The target is lysozyme.

Target sequence: MEFFTDRLRQELTTDEGCRYETYLCSENKLTGGIGHLILGTDEEYDKPIGSSISKERVTEWFEKDIQMTLDDCKKVYEDWDNMHEEVKLICANMMFQLGRPRYSGFKKKIQAVKDKQWLEAANQMQDSRWYNQTKNRADRLITRMKNIATIATLDMINDV

Starting nanobody, numbered sequentially along the chain: EVQLVESGGGLVQAGGSLRLSCAASGFTVSSNLMTWYRQAPGKEREWVAAILELGFTLYADSVKGRFTISRDNSKNTVYLQMNSLKPEDTAVYYCNVFIRESPYTVKKYWGQGTQVTVSS

In silico complex, binder last:
């Protein structure tokens, strides 16, 4: 549990970056910390763009956002706790980036993951606007899914 | 009923080529993991090549660069093109399919094999 979450923290910090001031993301939304969308419930919502964010506040946001991401993954994947650890990391990373509404639109990818069809999942991840819009991050996640598929295939082949 | 029928085996001189065919029925080759294995006399059956659902291919080190696995979806058939054959390639060659029946269950089906003999 802690080992999985620590890996997820490392991945997301790398992929999102960390900023100690508020800014507008590429979608023109108020953002701060480690990819945190600043909402009307956050006191920073009403502050000027560029306002400082403490390290403690960034950590508070990140831990809440990770927990929400994991809760959302459990809503999408009923068997989440028994899923392959590397697949869980890929799915959680993507969920953190997209949020559950956008993530839930990947219906064929979601079904492929549930069916342990790792190559099909990778194909569906690649066949998307998300892939074209965030190509470097998406390529890393897709490559990891393909590597899982290769290892699983070799395991089946050698178990003959 | 799942069936796999290998053909194309025979006697060939070292350095020669053969193409094996695996005609499949009862399932779709493009939707399943298709493989070739071989078994030489007195040896354990060993994996040779695989073609995955999306056309991705894998090869054993001993055949890389010499053998090519492919498929023709319209004929529901998988092929093994064997070039630069060596006496060490002498074996019965088996076509195999892995069919996933659930997230937790995979079944394996085998053909009866085709003999390949490579003379020095």
């Amino acid at each position: 549990m802690e080992f999985f979450t620590d890996r997820l923290r490392q991945e997301l910090t790398t992929d999102e970056g960390c900023r100690y001031e508020t800014y507008l993301c590429s979608e023109n939304k108020l953002t701060g910390g480690i990819g945190h969308l600043i909402l009307g419930t956050d006191e920073e919502y009403d502050k000027p763009i560029g306002s400082s964010i403490s390290k403690e506040r960034v950590t508070e946001w990140f831990e809440k956002d990770i927990q929400m991401t994991l809760d959302d993954c459990k809503k999408v994947y009923e068997d989440w706790d028994n899923m392959h650890e590397e697949v869980k990391l890929i799915c959680a990373n993507m969920m953190f980036q997209l949020g559950r509404p956008r993530y839930s639109g990947f219906k064929k990818k979601i079904q492929a993951v549930k069916d342990k069809q790792w190559l099909e999942a990778a194909n569906q991840m690649q066949d998307s606007r998300w892939y074209n819009q965030t190509k470097n991050r998406a390529d890393r996640l897709i490559t990891r899914m393909k590597n899982i598929a290769t290892i699983a295939t070799l395991d089946m082949i050698n178990d003959v | 009923e799942v069936q796999l029928v290998e053909s194309g085996g025979g006697l060939v001189q070292a350095g020669g080529s053969l193409r094996l065919s695996c005609a499949a029925s009862g399932f779709t080759v493009s939707s399943n993991l298709m493989t070739w294995y071989r078994q030489a006399p007195g040896k354990e059956r060993e994996w040779v090549a695989a073609i995955l659902e999306l056309g991705f291919t894998l090869y054993a080190d001993s055949v890389k660069g010499r053998f090519t696995i492919s498929r023709d979806n319209s004929k529901n058939t998988v092929y093994l093109q064997m070039n630069s054959l060596k006496p060490e390639d002498t074996a019965v060659y088996y076509c195999n399919v892995f069919i996933r029946e659930s997230p937790y269950t995979v079944k394996k089906y085998w053909g009866q094999g085709t003999q390949v003999t490579v003379s020095s």

All structures and outcomes here are computed rather than measured, with each change in binding reflecting how a structure prediction model rates that variant's interface.

Trial 1 makes the nanobody mutations T35->S in CDR1 and F98->W in CDR3. T35 rests against the target's I157, while F98 touches its M156, I157 and V160. The pair is predicted to be damaging, so the starting design remains the template, the design to beat. The model cannot place the variant reliably, perhaps because tryptophan is too bulky or because serine lacks threonine's methyl group.

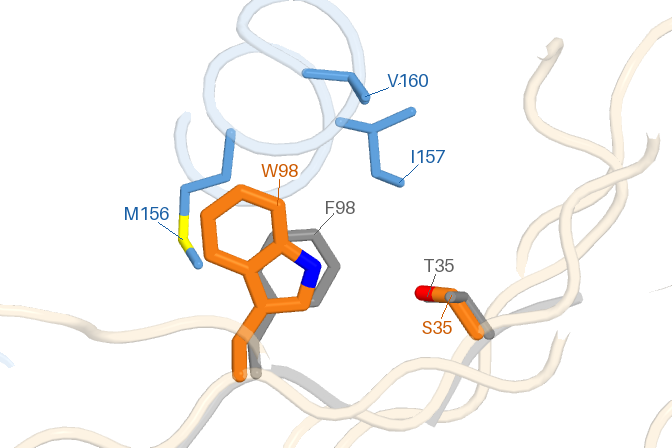
T35->S and F98->W near the target's M156, I157 and V160, with old side chains in gray, new ones in orange and target residues in blue. Dashes in these pictures mark polar contacts in a single prediction; the description keeps to bonds found in a majority of the models.

Trial 2 combines L54->Y in CDR2 with V106->T in CDR3. L54 lies against the target's L119 and N123, and V106 against M156. Predicted affinity increases, and both mutations enter the template. Y54 contacts E120 and N123 and hydrogen-bonds to E120, T106 keeps the M156 contact, and the binder's R100 gains a hydrogen bond to the D115 backbone. Tyrosine plausibly suits this polar patch, though neither mutation is tested alone.

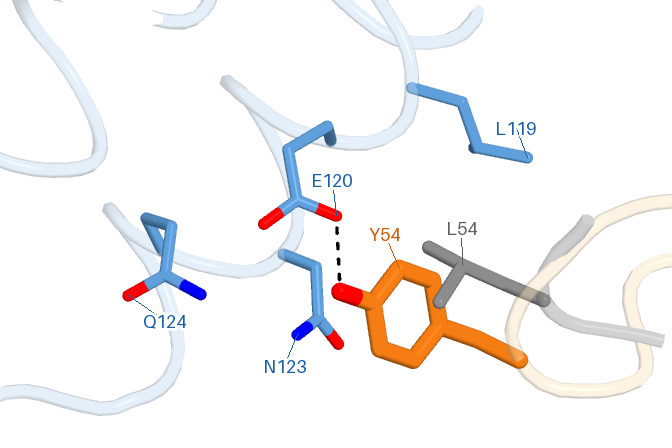
L54->Y beside the target's L119, E120, N123 and Q124.

Trial 3 changes CDR3 with F98->V and R100->Y. F98 covers the target's M156, I157 and V160, while R100 touches Q117 and bonds to the D115 backbone. This variant underperforms in silico. V98 only grazes M156, and Y100 trades the arginine's partners for M156. New contacts to M156 from the binder's L33 and K108 apparently do not make up for the losses.

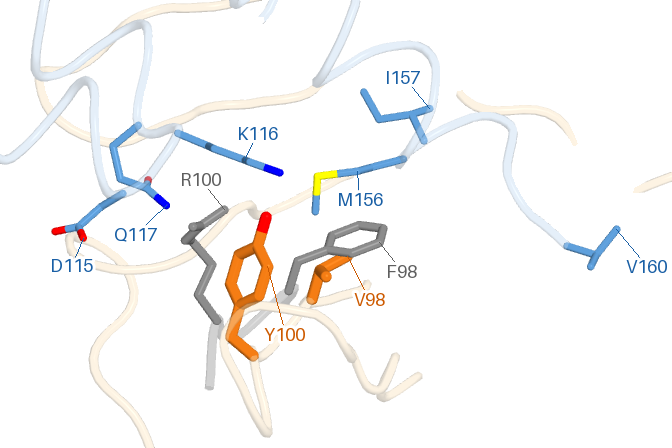
F98->V and R100->Y with the target's D115, Q117, M156, I157 and V160.

In trial 4, Y54->N replaces the ring bonded to the target's E120, and F98->I replaces the one over M156, I157 and V160. The modelled interaction gets much weaker. No dependable binding arrangement emerges, and losing a ring at either position could be responsible.

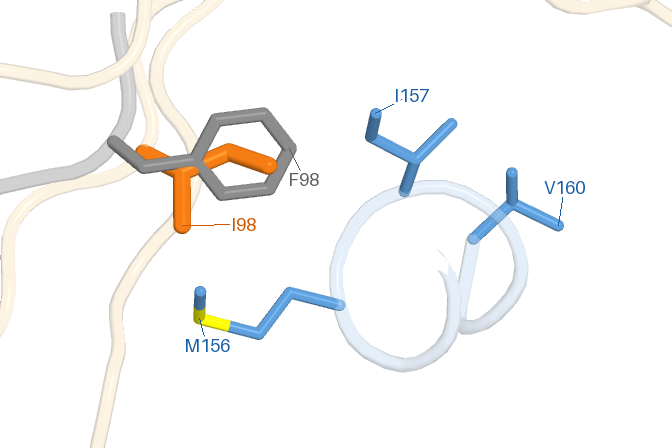
F98->I next to the target's M156, I157 and V160.

Trial 5 tries Y54->F and T106->I. Y54 bonds to the target's E120 and touches N123, while T106 contacts M156. The result is inferior by the score. I106 still meets M156 and F54 sits against L119 and E120, but phenylalanine has no hydroxyl to offer the glutamate. R100's bond to the target's D115 also disappears, so the hydroxyl may be only part of the explanation.

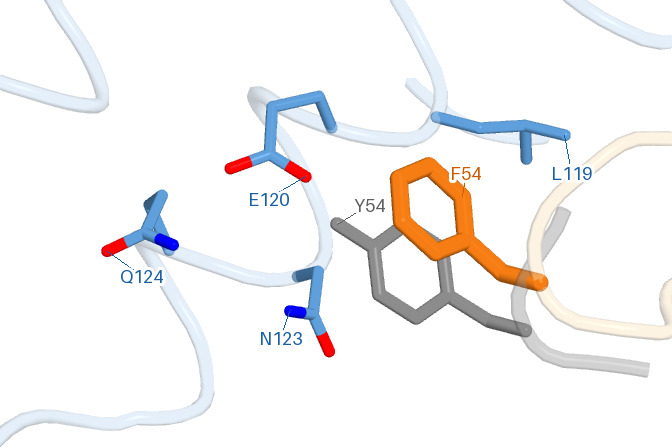
Y54->F near the target's L119, E120 and N123.

Trial 6 brings F98->H, at the target's M156, I157 and V160, together with Y104->L, where the CDR3 tyrosine leans on K116. The combination is predicted to be advantageous and becomes the template. H98 retains M156 and I157, and L104 retains K116. In the binder's framework, R45 now reaches V160 and W47 hydrogen-bonds to N158, while L33 in CDR1 picks up I157. A smaller ring at 98 may let the framework settle closer, although L104 could also contribute.

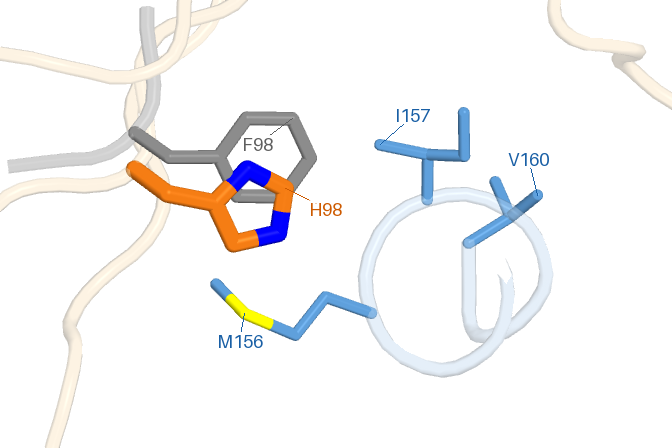
F98->H against the target's M156, I157 and V160.

Trial 7 pairs E53->H in CDR2 with R100->Q. E53 touches the target's L119, and R100 spans Q117 and the D115 backbone. Predicted affinity decreases sharply. H53 just brushes L119, and Q100 hydrogen-bonds to Q117 but loses D115. Glutamine may lack the reach or charge that makes arginine useful here.

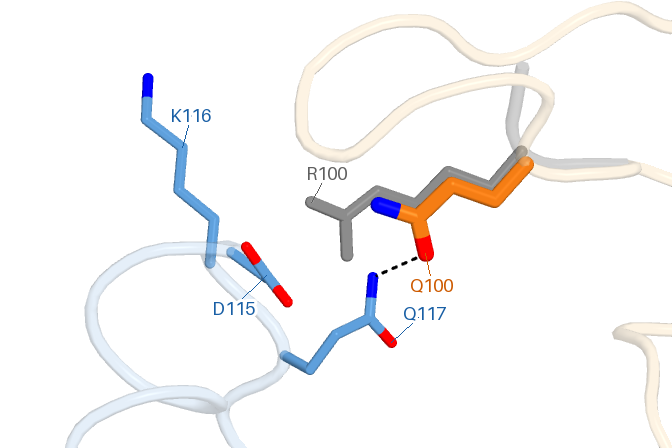
R100->Q beside the target's D115, K116 and Q117.

Trial 8 introduces L33->D and R100->Y. L33 sits on the target's T153 and I157, while R100 engages D115 and Q117. By the score, this variant is far inferior, and the model finds no convincing way to dock it. Burying a charged aspartate against isoleucine is probably costly, and the arginine is lost as well.

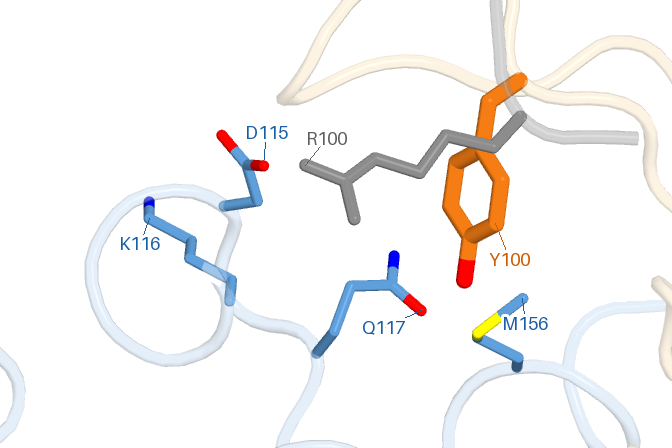
R100->Y near the target's D115, Q117 and M156, with the variant overlaid on the template's pose.

Trial 9 alters CDR2 through A50->F and L58->T. A50 scarcely reaches the target's I157, and L58 lies across T153 and L154. The variant underperforms badly in silico. F50 contacts all these residues and T58 shifts to T150, but the binder's T35 loses I157, and its Y37 and R45 lose V160. The large ring may wedge the surfaces apart, costing more than it adds.

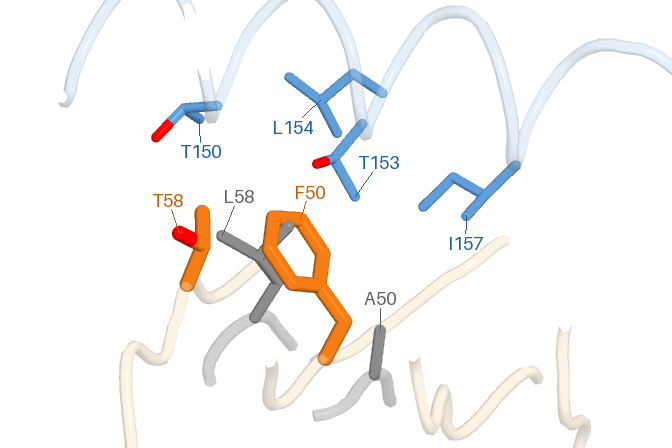
A50->F and L58->T along the target's T150, T153, L154 and I157.

Trial 10 tests Y54->Q and R100->H. In the template, Y54 hydrogen-bonds to the target's E120 and N123, and R100 to the D115 backbone. The pair is predicted to be highly damaging. Q54 touches only L119, and H100 makes faint contact with Q117. Both replacements can form hydrogen bonds, yet neither preserves these, suggesting that length and shape matter alongside polarity.

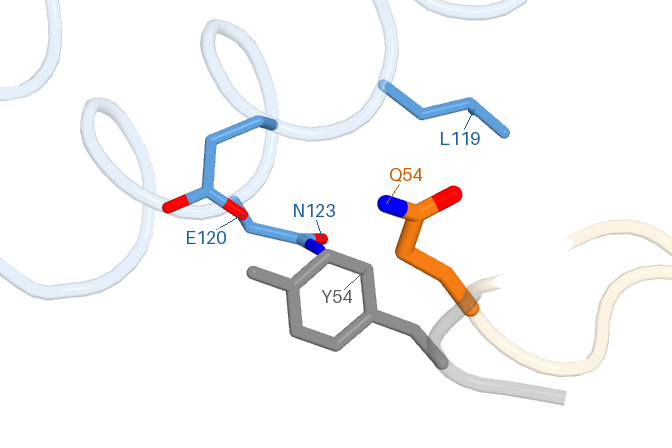
Y54->Q with the target's L119, E120 and N123.

Trial 11 makes L58->H, at the target's T153 and L154, and H98->Y, at M156 and I157. The modelled interaction weakens greatly, and the binder's placement becomes uncertain. Histidine may be too polar to cover L154, or tyrosine too long for the space at 98.

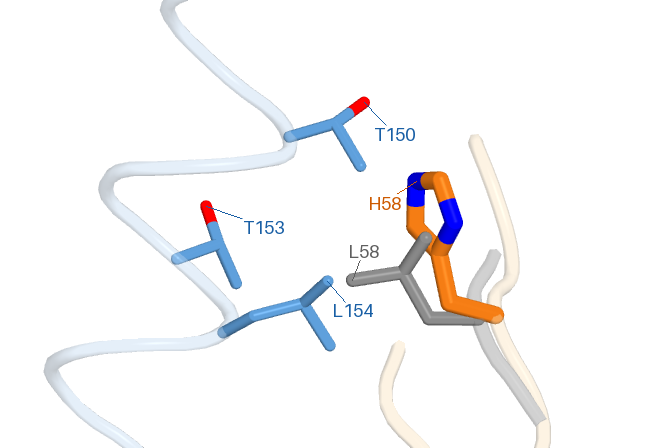
L58->H near the target's T150, T153 and L154, with the variant overlaid on the template's pose.

Trial 12 applies E53->P and T57->I in CDR2. E53 rests on the target's L119, whereas T57 has no consistent partner. The variant outperforms the template in silico and takes its place. P53 only skims L119 and I57 stays clear of the target, so their own contacts do not explain the gain. The binder's F56 now meets T150, which hints at a more favorable loop shape.

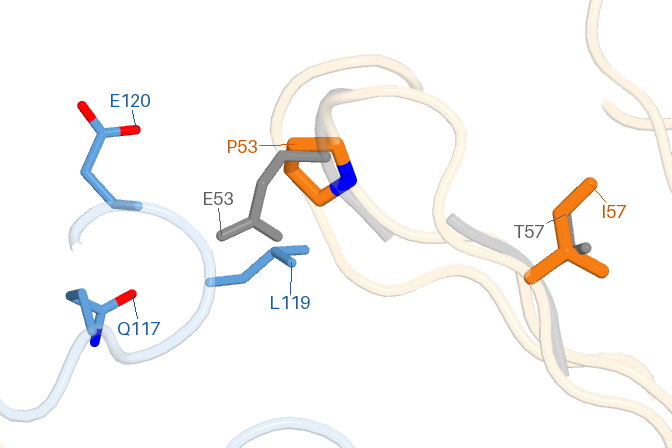
E53->P and T57->I, with the target's Q117, L119 and E120.

Trial 13 combines L33->F with P103->N. L33 contacts the target's T153 and I157, and P103 in CDR3 lightly touches D115. Predicted affinity falls steeply. F33 adds M156 and N103 sits more firmly against D115, but the binder's T35 and Y37 lose their packing with I157, and W47 loses its bond to N158. As in trial 9, extra bulk seems to push neighbors off the target.

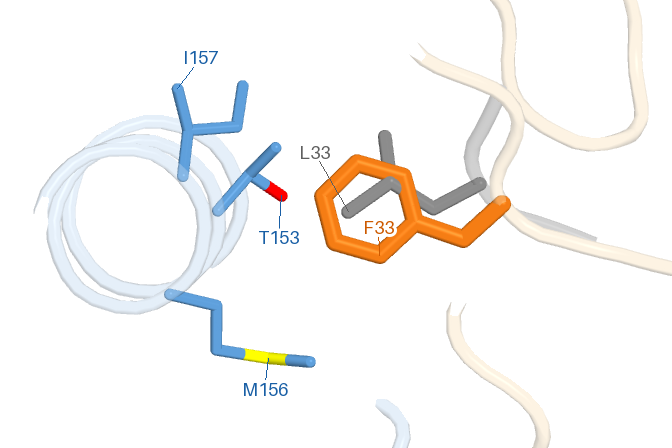
L33->F against the target's T153, M156 and I157.

Trial 14 tries S31->K in CDR1 and E101->I in CDR3, where neither original residue makes lasting contact with the target. The mutations are predicted to be tolerated, with little change, and the template stays. The new side chains also remain off the interface, which probably explains why their charge matters so little.

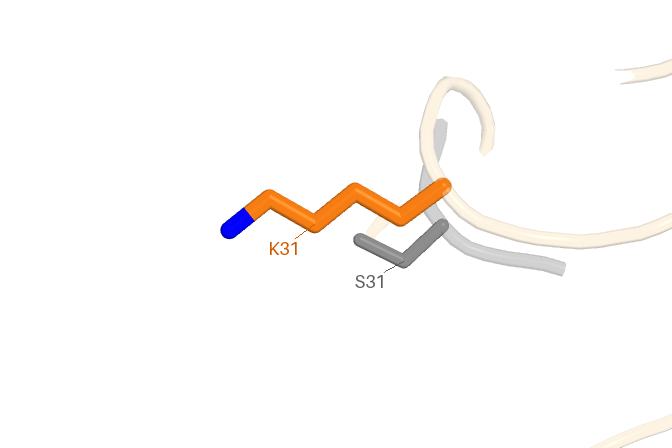
S31->K, with no target residue close enough to draw.

Trial 15 makes L52->F and L58->K in CDR2. L52 touches the target's L119 and T153, and L58 touches T153 and L154. The variant is far inferior by the score and yields no trustworthy complex. Phenylalanine may crowd a site that fits leucine, while lysine brings charge to a largely nonpolar patch.

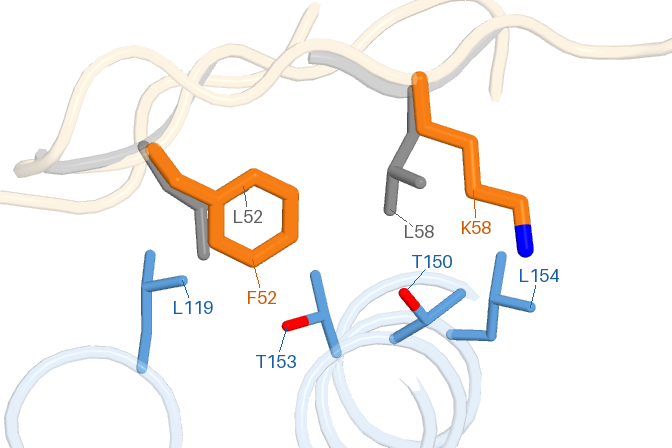
L52->F and L58->K near the target's L119, T153 and L154, with the variant overlaid on the template's pose.

Trial 16 pairs E101->I with K107->R, both at CDR3 positions without a regular target partner. Predicted affinity is about the same, and the template is kept. Neither new side chain engages the target, and a contact gained between the binder's T106 and the target's M156 brings no evident benefit.

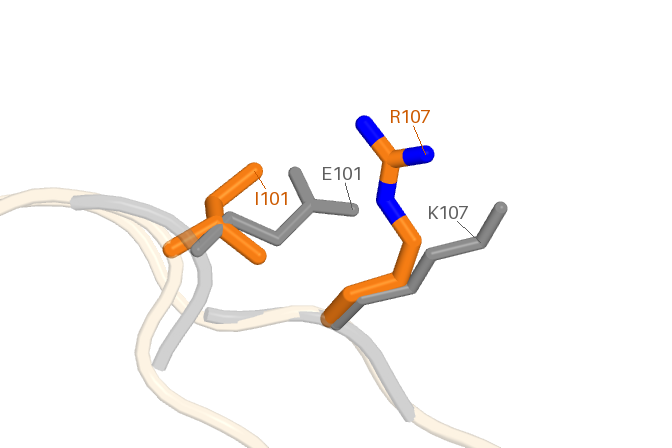
E101->I and K107->R, with no target residue near enough to show.

The best design overall comes from trial 12 and carries E53->P, L54->Y, T57->I, F98->H, Y104->L and V106->T. It is predicted to bind far better than the start, with a confidently modelled interface.

Final sequence: EVQLVESGGGLVQAGGSLRLSCAASGFTVSSNLMTWYRQAPGKEREWVAAILPYGFILYADSVKGRFTISRDNSKNTVYLQMNSLKPEDTAVYYCNVHIRESPLTTKKYWGQGTQVTVSS

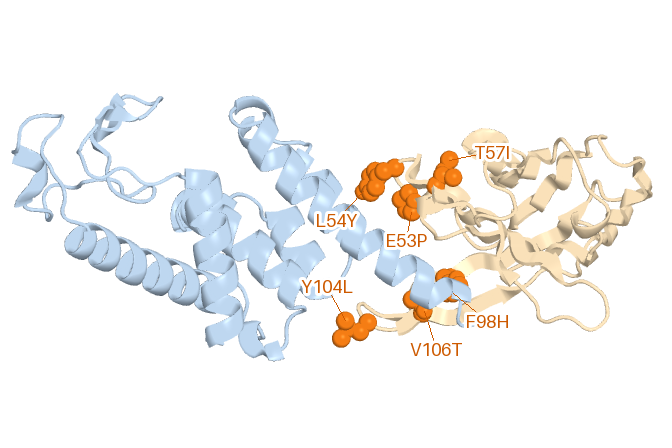
The final complex, with the target in pale blue, the binder in pale orange and side chains that differ from the start as orange spheres.

For this target, the predictions favor a snug, mostly nonpolar surface around its T153, L154, M156 and I157. The binder supplies leucines at 33, 52 and 58, threonine at 35 and a compact histidine ring at 98, with a small alanine at 50. Its framework matters too: Y37 bonds to the I157 backbone, W47 covers L154 and I157 and bonds to N158, and R45 and W110 meet V160.

Around that core, the predictions favor tyrosine at binder position 54 to bond with the target's E120, and arginine at 100 beside Q117, although the final model lacks its bond to D115. The binder's F56 touches L119 and T150, L104 touches K116, and K108 bonds to the backbone of D159 and V160. Binder positions 31, 101 and 107 appear permissive.

The patterns to avoid are larger rings at binder positions 33, 50, 52 and 98, charged or polar replacements for L33 and L58, and loss of Y54 or R100. Because the mutations come in pairs, each of these preferences is an inference.